Q: What is the target, and where does the binder sit?

A: It is a DUF4911 domain-containing protein from Fervidobacterium, possibly just one domain of it. The site is a helical surface, largely hydrophobic, with some acidic residues.

Q: The target sequence is: MKKMDEINDILEYDILVRINKEDVHILNYLLEAEDNTMNIRSFEGEFLKVIATKDTVIDAIKLLESARAIVNLEIVKLNPNNGSAD

The starting design, a 91-residue minibinder, is: PSLKFLEMLLEKAKNVPEAQALVMRALARASIREGITPKELGQRYASVFRKMGIEYELLSENAFNIYFPTGYYLEARITGLRLNDELRPRQ

Predicted complex (target, then binder):
Amino acid sequence: MKKMDEINDILEYDILVRINKEDVHILNYLLEAEDNTMNIRSFEGEFLKVIATKDTVIDAIKLLESARAIVNLEIVKLNPNNGSAD
Amino acid sequence: PSLKFLEMLLEKAKNVPEAQALVMRALARASIREGITPKELGQRYASVFRKMGIEYELLSENAFNIYFPTGYYLEARITGLRLNDELRPRQ
């Protein structure tokens, strides 16, 4: 029963995306117009960390999947978080 | 974005209607933030559209359609700073 309450407390999701460094600017351009959908947090190695809210995460995934026709990327992991990692 | 950058994006998106829509949506939204009108948008990128077989139809100061050679078009409408768009098959 507590698992349902914990899910309702989730505010944000970390989306880990594998992408080549030289392609990050392309993805950033495609996503920049969607200020309310997701925010690029960091890029380390070949992994881009993107943040979305519980209300936008589904749209964020759809946008990333559509972008795969243009940019070679892979959604590697989706993790809930409490927002304090900002 | 530069004409060369847009051409590269549209080349990568060719034959994939959802990707074509994503590219044009991104262009339109970036243009809105820069204060570029739909008329100016069509004028700035006309050479790329012509090269790629894309038709840009200006309907009003805040409405336009973009027709792709793949048989789909993007119906775009601007209200304030918000873009509303829909990808549709041509008749």

How do they meet?

A: The binder's first two helices and nearby loops cover the target's His25 to Glu34 and Ser66 to Ile70 regions. All structures and binding effects described here are model predictions, not laboratory measurements.

Q: With that design as the baseline, what does L22H do?

A: Leu22, in the binder's second helix, rests against the target's Leu30, Ser66 and Ala67. The mutation is predicted to destabilize the complex. Histidine touches the target's Leu30 and Leu63, while binder Val23 loses target Ile70. A polar ring probably suits this greasy patch poorly.

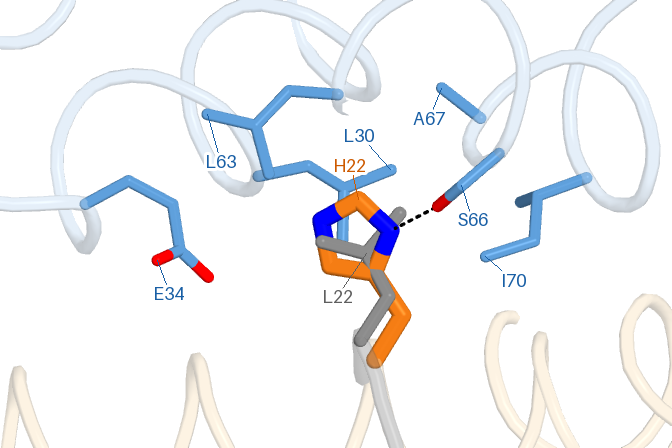
L22H beside target Leu30, Leu63, Ser66 and Ala67, with the old side chain gray, the new one orange and target residues blue. Throughout, dashed lines are the polar contacts of just the one model drawn; a bond that most other predictions lack is treated as absent in the text.

Q: What about A13L?

A: Ala13, in the binder's first helix, touches target Ile70. Leucine is predicted to destabilize the complex greatly. No reliable binding arrangement emerges, so crowding is only a guess.

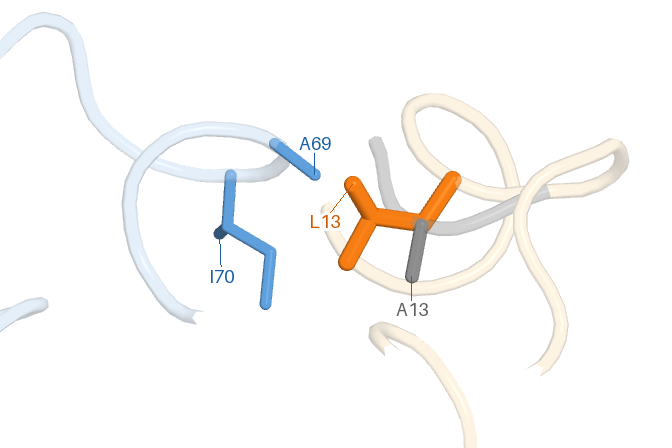
A13L, overlaid on the earlier design's pose, near target Ala69 and Ile70.

Q: And A30R+P89K?

A: The binder's Ala30 grazes target Tyr29, and its Pro89, in a strand, has no persistent target contact. Together the mutations are predicted to stabilize the complex, and both enter the baseline. Binder Arg30 lies against the tyrosine, Lys89 makes no lasting contact, and Val23 loses target Ile70. Arginine's reach across the aromatic ring may help, but neither mutation is assessed alone.

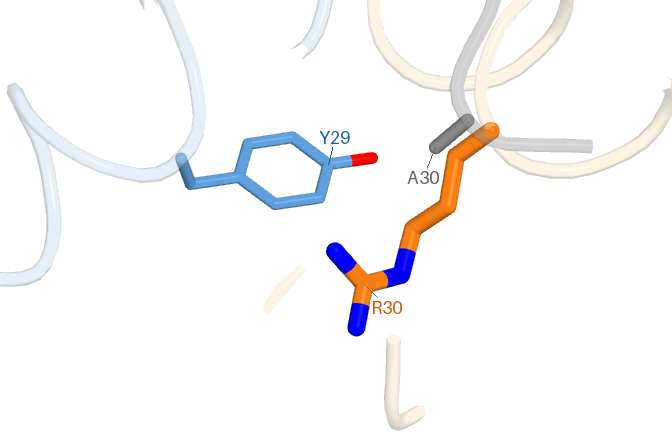
A30R beside target Tyr29.

Q: How does A26F fare?

A: Binder Ala26, in the second helix, nestles against the target's Tyr29, Leu30 and Ala33. A large destabilization is predicted. Phenylalanine keeps those partners and binder Arg29 gains a salt bridge to target Glu34, but the binder's Pro1 and Leu9 lose target Tyr29, and Phe5 loses target His25. The ring seems to wedge the first helix away.

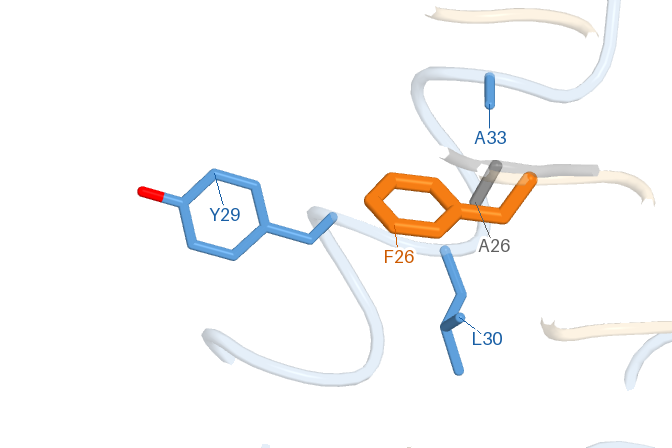
A26F among target Tyr29, Leu30 and Ala33.

Q: What happens with F5I?

A: Phe5, in the binder's first helix, covers the target's His25, Ile26 and Tyr29. Isoleucine is predicted to destabilize the complex. It holds none of these contacts consistently, suggesting that hydrophobicity without the broad ring is insufficient.

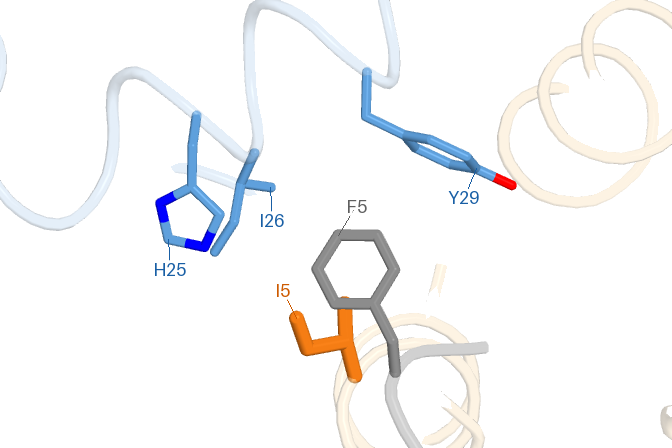
F5I near target His25, Ile26 and Tyr29.

Q: And F5P?

A: This replaces the same ring over target His25, Ile26 and Tyr29, and the complex is predicted to be much less stable. Proline makes no lasting contact, binder Pro1 loses target Tyr29, and binder Met8 loses target Ile26. Lacking a backbone amide hydrogen, proline may also distort the helix.

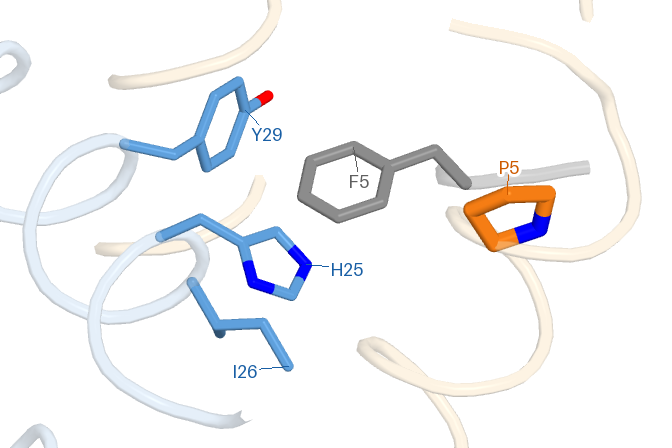
F5P near target His25, Ile26 and Tyr29.

Q: What does the step A13I bring?

A: Binder Ala13 touches target Ile70, and replacing it is predicted to destabilize the complex. Isoleucine retains that contact, but its neighbours rearrange. The binder's Leu9, Ala19 and Leu22 gain contacts, while Lys12 loses target Ile70, Val16 loses target Ala69, and Arg25 loses its salt bridge to target Glu34. As with leucine, there is probably too little room.

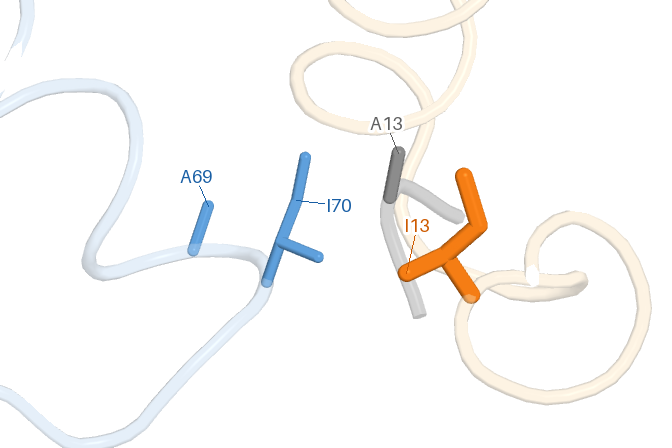
A13I beside target Ala69 and Ile70.

Q: What about A19W?

A: Ala19, in the binder's second helix, also meets target Ile70. Tryptophan is predicted to be strongly destabilizing. It touches target Ala69 instead, and the binder's Ala13, Val16 and Leu22 lose the target's Ile70, Ala69 and Ala67, respectively. Despite a new backbone hydrogen bond between binder Val23 and target Tyr29, the bulk appears to spoil a close fit.

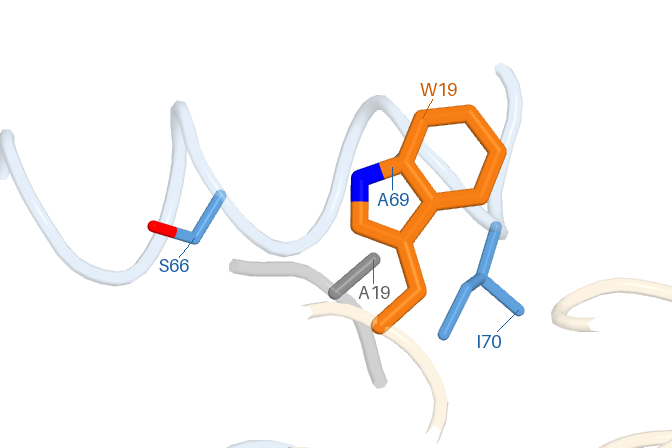
A19W near target Ser66, Ala69 and Ile70.

Q: How does R29K compare?

A: Arg29, in the binder's second helix, leans on target Ala33 and hydrogen bonds to its backbone. Predicted stability is essentially unchanged, so the baseline stays. Lysine preserves both interactions and adds contact with target Glu32. The two long, positive side chains seem interchangeable here.

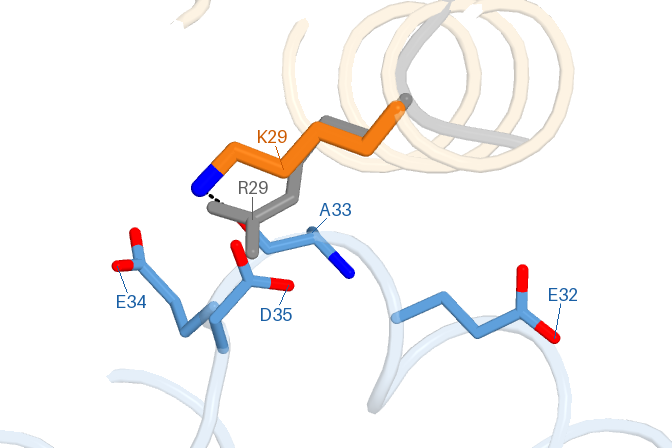
R29K near target Glu32, Ala33 and Glu34.

Q: And F5H?

A: Binder Phe5 again starts against target His25, Ile26 and Tyr29. The prediction is a destabilized complex. Histidine keeps no regular contact, and binder Met8 loses target Ile26. A smaller, more polar ring apparently cannot stand in for phenylalanine.

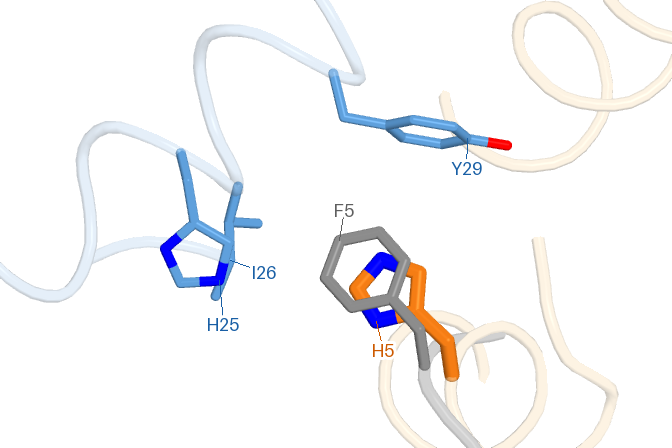
F5H near target His25, Ile26 and Tyr29.

Q: What does L27M+R30L do?

A: In the binder's second helix, Leu27 only brushes target Tyr29, while Arg30 rests on it. The pair is predicted to leave stability about the same and is not kept. Binder Met27 makes a backbone hydrogen bond with that tyrosine, and binder Leu30 touches target Tyr29, Glu32 and Ala33. Elsewhere, binder Arg29 forms a salt bridge to target Glu34, Leu9 and Val23 gain contacts, and Ala13 loses one. More contacts need not mean better predicted binding.

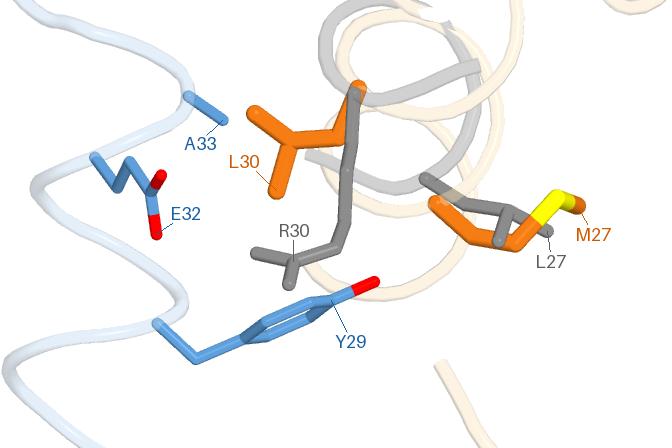
L27M+R30L near target Tyr29, Glu32 and Ala33.

Q: How about A19S+L22F?

A: Binder Ala19 touches target Ile70, and binder Leu22 meets target Leu30, Leu63, Ser66 and Ala67. This step is predicted to destabilize the complex severely. Both replacements keep those partners, while binder Leu9 gains target Ile26 and binder Val16 loses target Ala69. These modest shifts hardly explain the drop. A buried hydroxyl or an oversized ring could be responsible, but their effects cannot be separated.

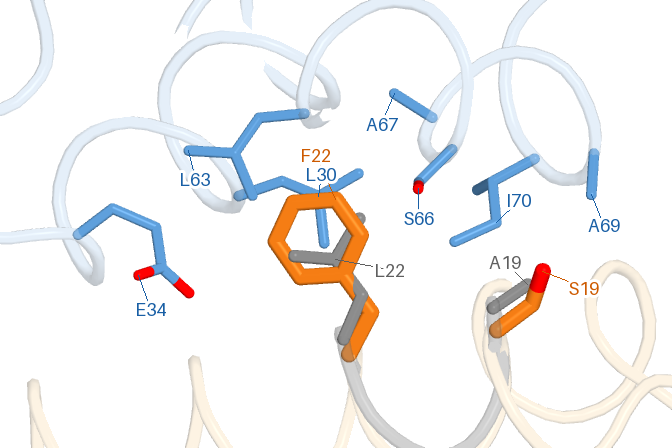
A19S+L22F near target Leu30, Leu63, Ser66, Ala67 and Ile70.

Q: What happens with R29F?

A: Binder Arg29 has its contact and backbone hydrogen bond with target Ala33. Phenylalanine is predicted to stabilize the complex and joins the baseline. It lies against target Glu32 and Ala33 without the hydrogen bond, and binder Leu22 loses target Ser66. Lysine reaches the same two residues with no predicted gain, so the benefit may come from covering them with a flat, nonpolar face.

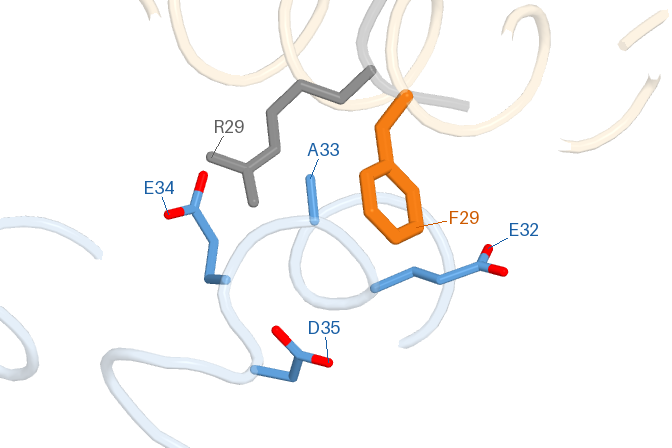
R29F near target Glu32, Ala33 and Glu34.

Q: And F5Y+R25I?

A: Binder Phe5 now sits on target Ile26 and Tyr29, while Arg25, in the binder's second helix, forms a salt bridge with target Glu34. The combination is predicted to destabilize the complex sharply. It yields no dependable bound structure. The added hydroxyl, the lost charge or both might be the cause.

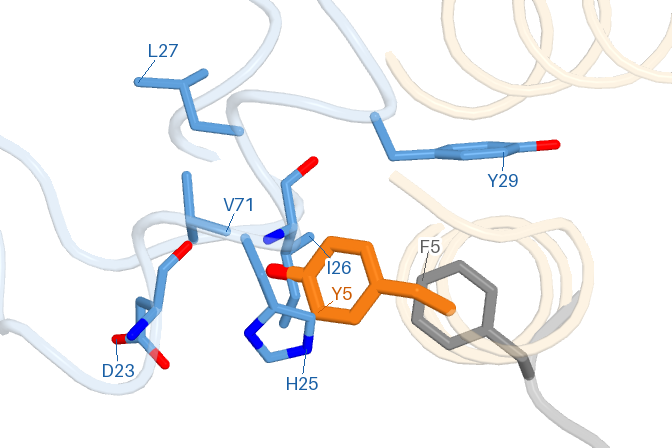
F5Y, overlaid on the earlier design's pose, near target His25, Ile26 and Tyr29.

Q: What does L22I do?

A: In this baseline, binder Leu22 touches target Leu30, Glu34 and Ala67. The swap is predicted to stabilize the complex and is carried forward. Isoleucine keeps target Leu30 and trades the other two for Leu63 and Ser66. Histidine also reaches that pair of target leucines, so the gain probably reflects aliphatic character and a better-fitting shape.

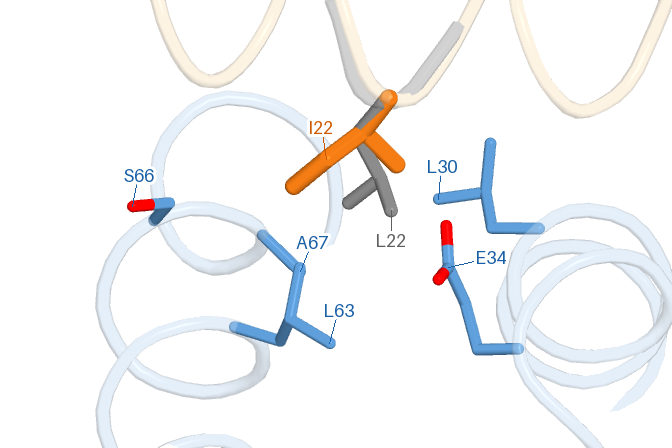
L22I among target Leu30, Glu34, Leu63, Ser66 and Ala67.

Q: What about A19V?

A: Binder Ala19 rests on target Ile70. With valine, a large destabilization is predicted. It touches target Ser66, Ala69 and Ile70, but the binder's Ile22, Val16 and Ala13 lose those same partners, respectively, although binder Phe5 regains target His25. As with tryptophan, added bulk seems to displace neighbouring contacts.

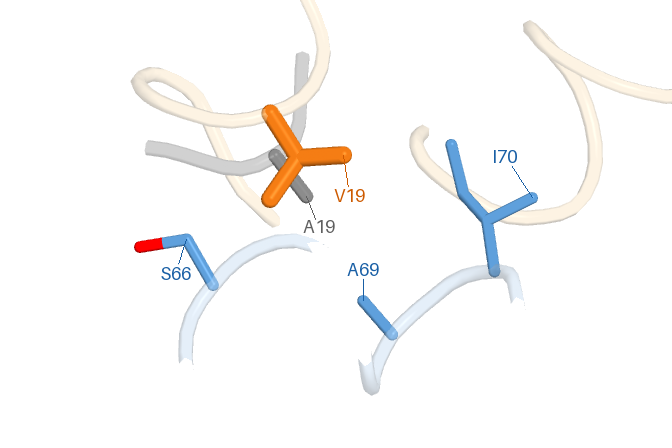
A19V beside target Ser66, Ala69 and Ile70.

Q: Which design comes out best overall?

A: The one carrying L22I+R29F+A30R+P89K. It is predicted to form a far more stable complex than the starting design, with a confidently modelled interface. Its sequence is: PSLKFLEMLLEKAKNVPEAQAIVMRALAFRSIREGITPKELGQRYASVFRKMGIEYELLSENAFNIYFPTGYYLEARITGLRLNDELRKRQ

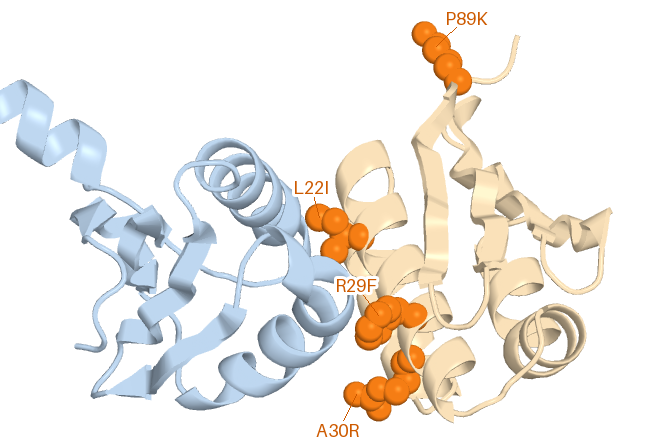
The whole final complex, with the target pale blue, the binder pale orange and side chains that differ from the start as orange spheres.

Q: What does this target want from a binder?

A: The predictions favor close hydrophobic packing over both parts of the site. Target Ile26 and Tyr29 are best served by the binder's Phe5, with Pro1 and Leu9 also on the tyrosine. Target Leu30 and Leu63 suit an aliphatic side chain at binder position 22, preferably isoleucine, and target Glu32 and Ala33 suit phenylalanine at binder position 29.

In the best model, binder Arg25 and Arg30 form salt bridges with target Glu34 and Glu32, respectively, though neither bridge's contribution is isolated. Binder Arg30 also rests on target Tyr29, and leucine is tolerated in its place alongside L27M.

The predictions also favor keeping alanine at binder positions 13 and 19, against target Ile70, and at position 26, against target Tyr29 and Leu30. They argue against enlarging those alanines, replacing binder Phe5, or putting a polar ring at binder position 22.